User: Which surface does this nanobody cover on its target, a PqqD family protein from an Oscillospiraceae bacterium?

Target sequence: MKLKYNFVMNKVADKTVAVAVGDDLANFGGFIKMNDTGAFIFGLLKKDITKEEIINAVMNEYEGVTKPEAEASVSEFLDQLKQSDVIE

Starting nanobody: QVQLQESGGGLVQPGGSLRLSCAASGLSISYFDLSWYRQAPGKERELVATTEAVTGSTQYADSVKGRFTISRDNAKNTVSLQMNSLKPEDTAVYYCNLLLRISLAEVWYWGQGTQVTVSS

Modelled complex:
Amino acid sequence: MKLKYNFVMNKVADKTVAVAVGDDLANFGGFIKMNDTGAFIFGLLKKDITKEEIINAVMNEYEGVTKPEAEASVSEFLDQLKQSDVIE
Amino acid sequence: QVQLQESGGGLVQPGGSLRLSCAASGLSISYFDLSWYRQAPGKERELVATTEAVTGSTQYADSVKGRFTISRDNAKNTVSLQMNSLKPEDTAVYYCNLLLRISLAEVWYWGQGTQVTVSS
């Protein structure tokens, strides 16, 4: 799975904002505002990656996160990004 | 691709009515909070009406309460704004807006806008 569009990401106050760039701006006229965890996962999706690889990356980046917690959080976020036509 | 297309704008006399429509493609609107915003020349964009996905709750700017009605049609993938008793102060470009609140993010989509002009 990966992002459908090319995004640039910028930190704005305590959030990260992603906007489509280049030819994809005409195809994705929205923007995405994320917390730090969302931005971390979103950055991984710039390349083709599996859900399990994302879960492992979250567990390595965030000390003290259990596998069930990471799986639940990652699965919910990815499903919601799919519903919003952001990922393949 | 996600596309939002507003329609139904135009020139109308004071006291008249218009119905704006926003048709979405490339996604289902059923999960989104749906809103209409407007922007008059030289002014900031302001919220006009909103309908929430989860609760079905509607909210309106005080200046339009009792005159405007927002409605969602998930089957047709459209959101509409019925505008009655129009006044010159309602003159603006009207934008439809989709917002999905998700666990770690908010996803925002904007239409290109439709002009509403209320003048004699």

Advisor: It covers a strand, target F31 to M34, and the neighboring helix face carrying F77, Q80 and S84. The binder's CDR3 pairs with the strand backbone to backbone, while CDR1 meets the helix end. Numbering is sequential along each chain, not an antibody scheme. Every structure and binding outcome here is a prediction from modeling, not a measurement. Each variant is compared with the template, the best design so far.

User: Binder L104 touches target N35, T37, G38 and F77, with a backbone hydrogen bond to N35. What does L104->P do?

Advisor: It is predicted to weaken binding greatly, and no reliable pose emerges. Proline lacks an amide hydrogen and restricts the backbone, which probably disrupts the pairing with N35.

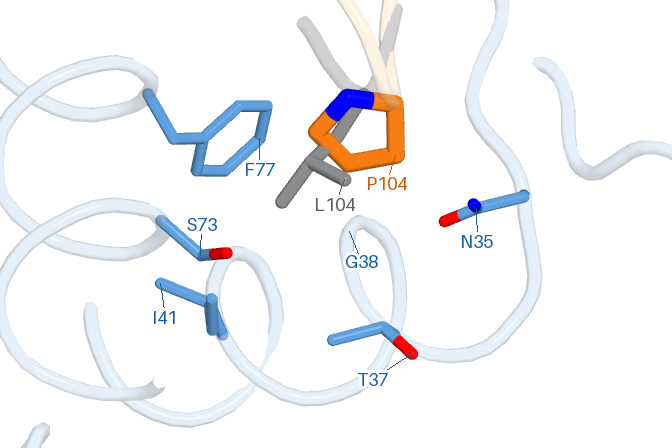
L104->P beside target N35, T37, G38 and F77, with the old side chain gray, the new one orange and target residues blue. Throughout, dashed lines are the polar contacts of just the one model drawn; some don't hold up in repeat predictions, and the text doesn't count them.

User: Binder S103 touches target E76 and hydrogen-bonds to Q80. What about S103->F/L104->Y?

Advisor: The ranking is about level, so the template stays. F103 lies against target S73, E76 and F77, keeping only its backbone bond to Q80. Y104 retains leucine's contacts, reaches I41 and hydrogen-bonds to S73, while binder A105 loses target F77. Gains and losses may cancel.

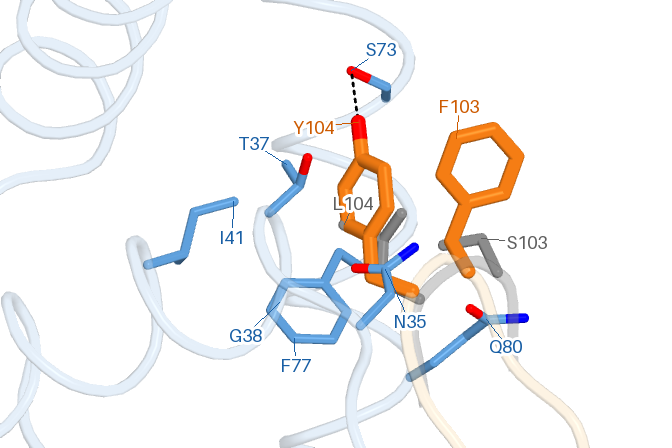
S103->F/L104->Y with target N35, S73, F77 and Q80.

User: Binder E106 has a backbone bond and a salt bridge to target K33. How does L104->Y/E106->R fare?

Advisor: It ranks lower, with its placement uncertain. Arginine puts a positive charge near the lysine, making it the likelier culprit, since Y104 is tolerated alongside F103. Neither mutation is tested alone, though.

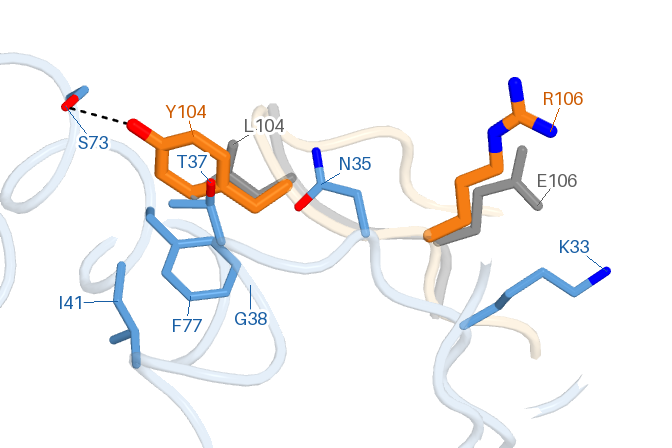
L104->Y/E106->R with target K33, N35 and F77.

User: Binder I102 rests against target F77, Q80 and L81. And I102->P?

Advisor: That is computed to be unfavorable, and the model cannot settle on a binding mode. Proline may lock the loop into an unsuitable bend.

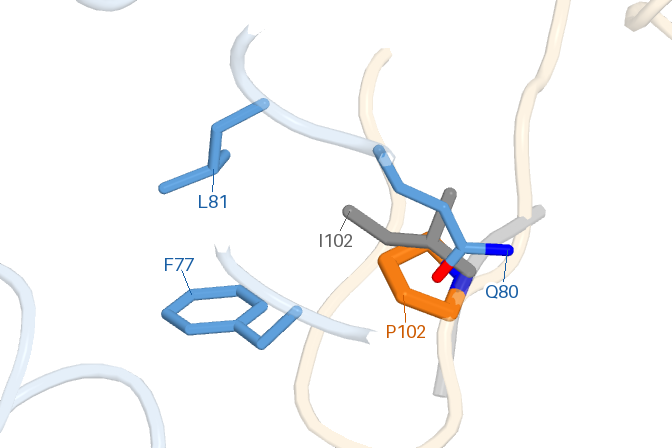
I102->P near target F77, Q80 and L81.

User: What if S103->G removes the serine side chain that bonds to target Q80?

Advisor: The variant ranks far lower and has no dependable pose. The phenylalanine variant also lacks that side-chain bond yet holds level, so added backbone freedom or lost packing is a better guess.

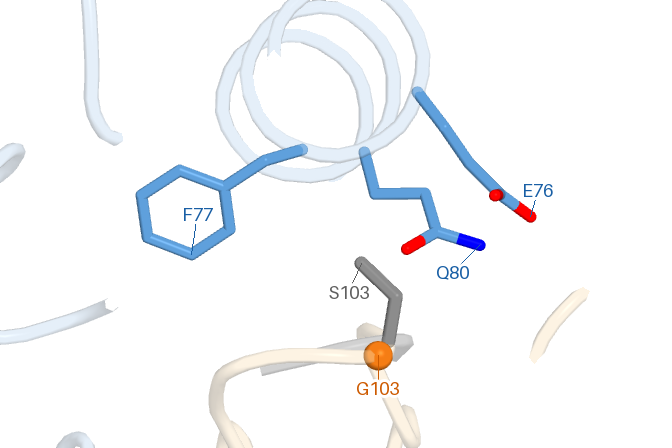
S103->G near target E76, F77 and Q80.

User: Binder A105 sits against target M34 and F77. What happens with A105->T?

Advisor: Predicted binding weakens sharply, leaving no trustworthy contacts to inspect. A branched, partly polar side chain may not fit between those hydrophobic residues.

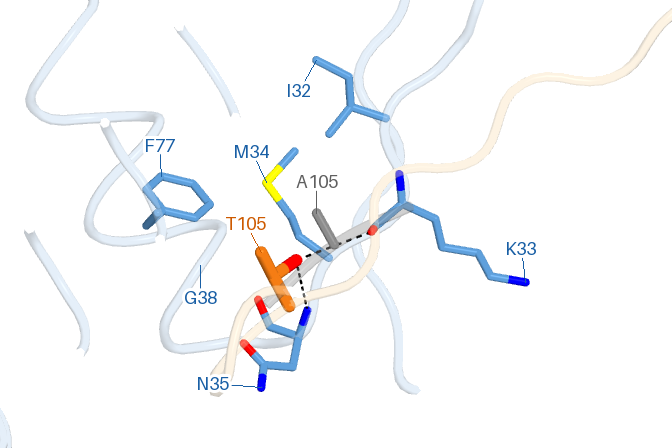
A105->T with target M34, N35 and F77.

User: Binder Y109 touches target F28 and hydrogen-bonds to the backbone of S84. How about Y109->H?

Advisor: It ranks lower, and the docking is unresolved. The shorter histidine probably cannot both cover F28 and reach S84.

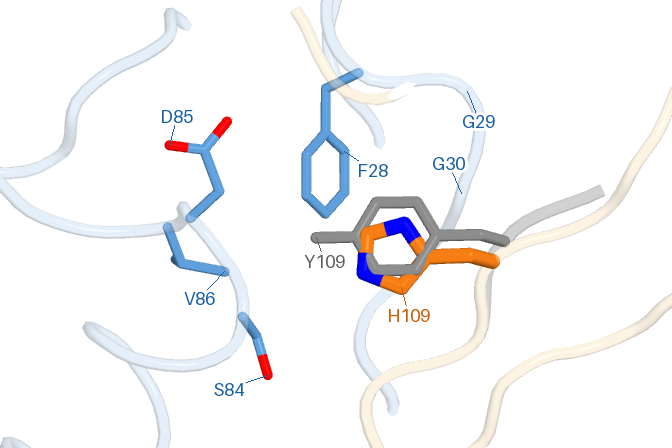
Y109->H near target F28, G30 and S84.

User: Binder Y31 contacts target Q83, and I102 lies on the same helix. What does Y31->W/I102->L give?

Advisor: The pair is computed to be unfavorable, with no well-defined complex. Both mutations are conservative, and the contacts do not explain the loss or say which causes it.

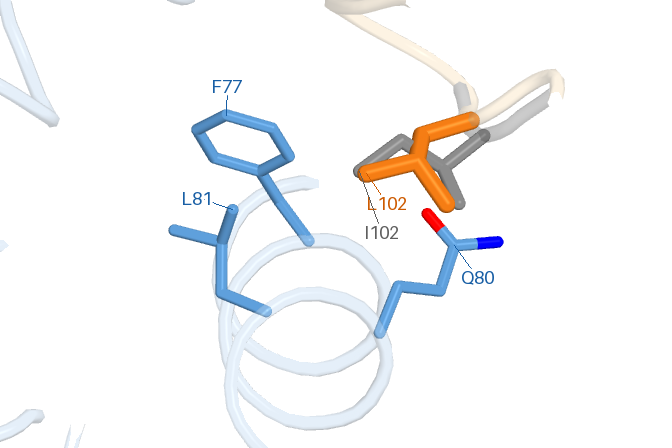
I102->L beside target F77, Q80 and L81.

User: Binder W108 lies against target F31 and pairs with its backbone, while L104 sits by N35. What about L104->N/W108->Y?

Advisor: This is predicted to strengthen binding and becomes the template. N104 keeps leucine's contacts and adds a hydrogen bond to target N35. Y108 preserves the F31 interactions and also touches K33. Either addition could help, as both suit the polar side chains along this stretch.

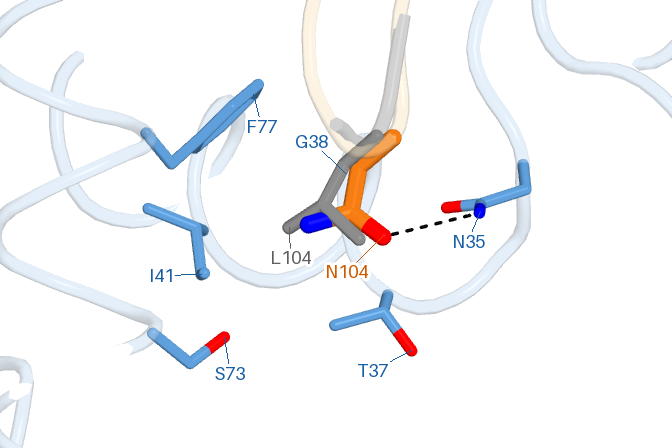
L104->N with target N35, T37, G38 and F77.

User: With binder N104 now bonded to target N35, what does N104->H do?

Advisor: Predicted binding is essentially unchanged, and asparagine stays. Histidine keeps the N35 bonds and adds one to target S73, so an extra hydrogen bond need not raise the ranking.

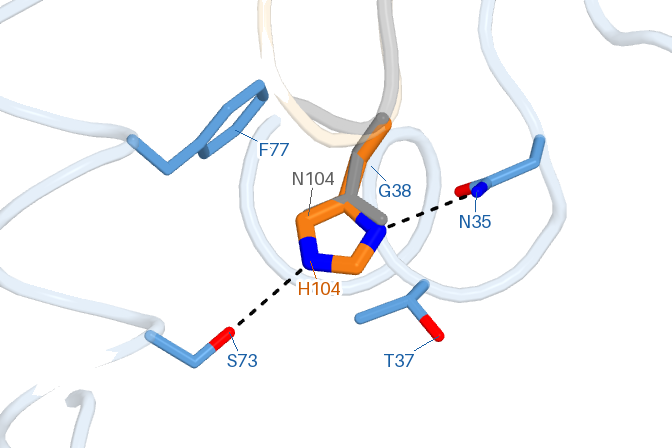
N104->H with target N35, S73 and F77.

User: Binder L100 touches target S84, and A105 is the small residue by M34 and F77. How does L100->T/A105->F come out?

Advisor: It ranks much lower, without a credible pose. Crowding by phenylalanine would fit the earlier A105->T result, but T100 may contribute.

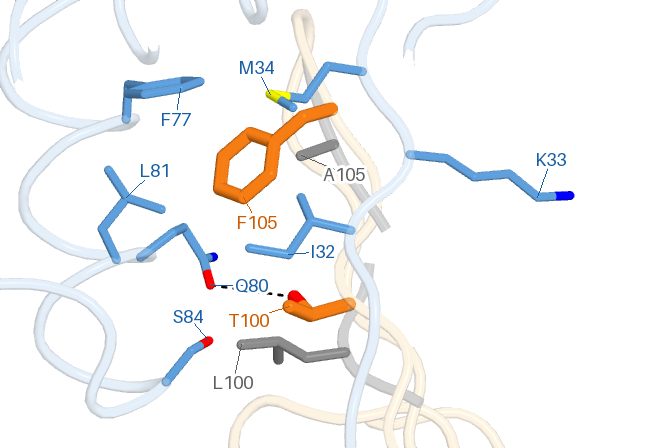
L100->T/A105->F with target M34, F77 and S84.

User: Binder N104 bonds to target N35, and Y108 touches F31 and K33. And N104->I/Y108->F?

Advisor: The combination is computed to be strongly unfavorable, and its position on the target is unclear. Both lose polar groups, but the starting leucine is nonpolar too. Isoleucine's branching next to the backbone might be the trouble, though the effects cannot be separated.

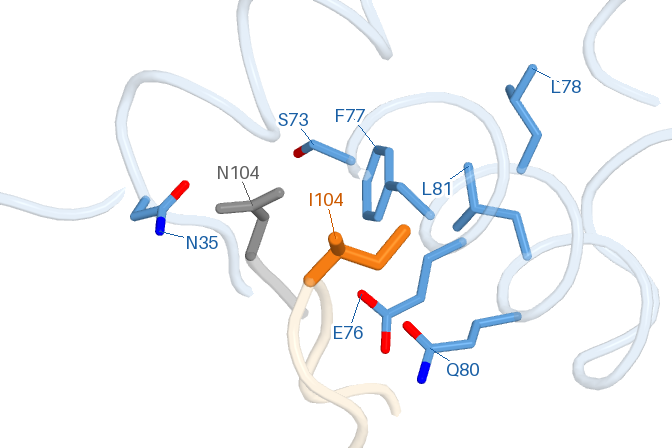
N104->I laid onto the earlier design's pose, near target N35, S73 and F77.

User: What about S103->A/A105->N, changing the serine bonded to target Q80 and the alanine beside M34?

Advisor: A large drop in binding is predicted, with no stable placement. Asparagine may be too big and polar for position 105, although trimming the serine could also matter.

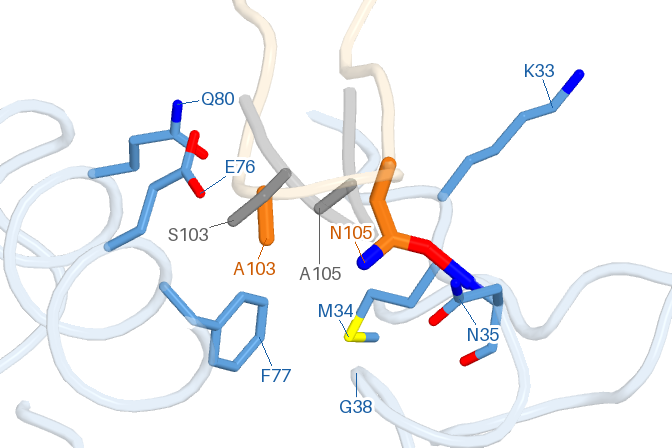
S103->A/A105->N with target M34, E76, F77 and Q80.

User: Binder L100 leans on target S84. What does L100->H do?

Advisor: It ranks higher and is carried forward as the template. H100 hydrogen-bonds to S84, and binder V107 gains contact with target V86. Histidine plausibly suits this polar helix end because it offers a bonding partner that leucine cannot.

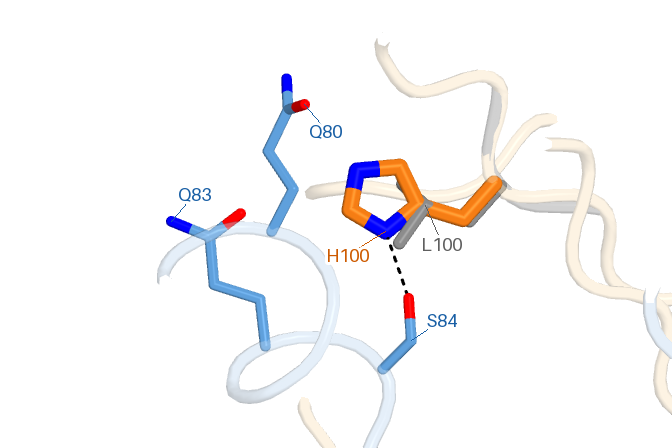
L100->H beside target Q80, Q83 and S84.

User: How about N104->L/Y108->H, at the residues meeting target N35, F31 and K33?

Advisor: The result is computed to be neutral, so neither is kept. Both backbone pairings survive, but the extra N35 bond and position 108's contact with K33 go. Binder V2 gains target Y5 and F28, and binder L27 meets target D85, perhaps compensating.

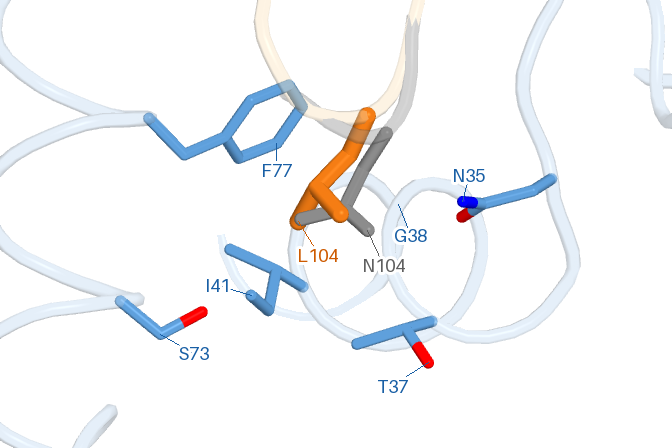
N104->L with target N35, T37, G38 and F77.

User: And Y108->H alone, replacing the ring against target F31 and K33?

Advisor: It ranks about the same, leaving the template in place. H108 holds F31 but not K33, and binder V2 again reaches target Y5 and F28. Since leucine and asparagine at 104 fare alike here, asparagine's extra bond seems to count for little in this background.

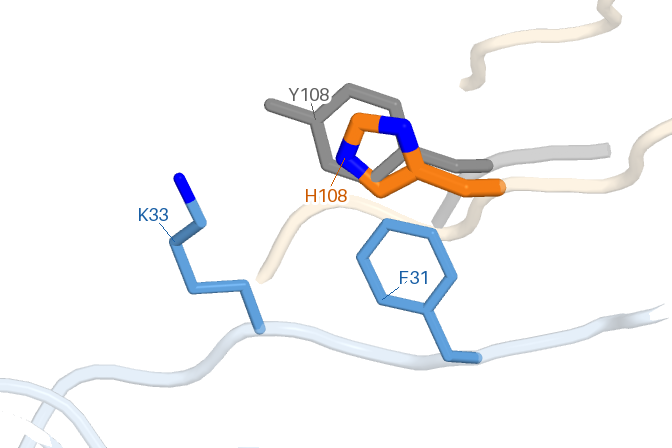
Y108->H with target F31 and K33.

User: Binder I102 still contacts target F77, Q80 and L81. What happens with I102->G?

Advisor: It is predicted to strengthen binding greatly, giving a new template. G102 only grazes target E76 and Q80, but its neighbors rearrange. Binder H100 trades its S84 bond for bonds to Q80 and Q83, and S103 releases Q80 and bonds to N35 and E76. Glycine probably gives the loop room and freedom to settle against the helix, outweighing the lost hydrophobic contact.

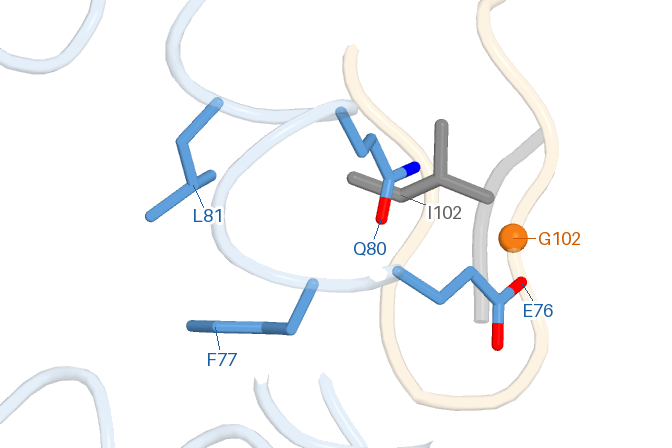
I102->G near target E76, F77, Q80 and L81.

User: Binder F32 touches target S84, and Y109 meets F28, G30 and the S84 backbone. What about F32->I/Y109->L?

Advisor: That ranks far lower. I32 makes no consistent contact, and L109 keeps only F28. Binder H100 shifts its bond from target Q83 back to S84, and binder Y31 loses Q83. Removing both rings seems to loosen the hold on the helix end, though their shares are unknown.

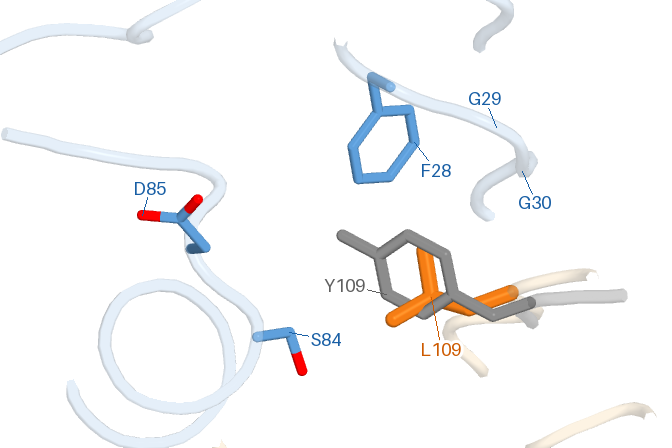
Y109->L near target F28, G30 and S84.

User: Which design is best overall?

Advisor: The one carrying L100->H/I102->G/L104->N/W108->Y. It ranks far above the start, and its interface is modeled with confidence.

Final nanobody: QVQLQESGGGLVQPGGSLRLSCAASGLSISYFDLSWYRQAPGKERELVATTEAVTGSTQYADSVKGRFTISRDNAKNTVSLQMNSLKPEDTAVYYCNLLHRGSNAEVYYWGQGTQVTVSS

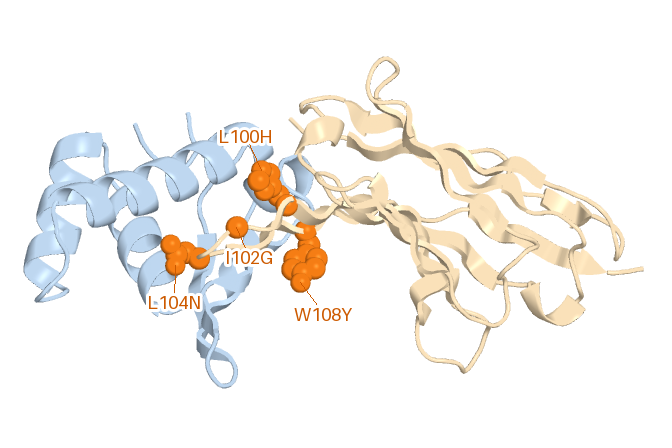
The final complex, with the target pale blue, the binder pale orange and side chains that differ from the start as orange spheres.

User: So what does this target want from a binder?

Advisor: The predictions favor a CDR3 whose positions 104, 106 and 108 pair with the backbone of target N35, K33 and F31. Position 104 accepts leucine, asparagine or histidine, and 108 accepts tryptophan, tyrosine or histidine. Between them, the favored residues are a small alanine at 105 against target F77 and the untested valine at 107 against I32 and S84.

Along the helix, the models prefer histidine at binder 100 for target Q80 and Q83, glycine at 102 to let the loop adjust, and serine retained at 103. Tyrosine at 109 links target F28 to the S84 backbone, and binder F32 also meets S84.

They argue against proline at 102 or 104, glycine at 103, enlarging 105 and shortening 109. Arginine at 106, isoleucine at 104 and losing the ring at 32 are also suspect, but that evidence comes only from paired mutations.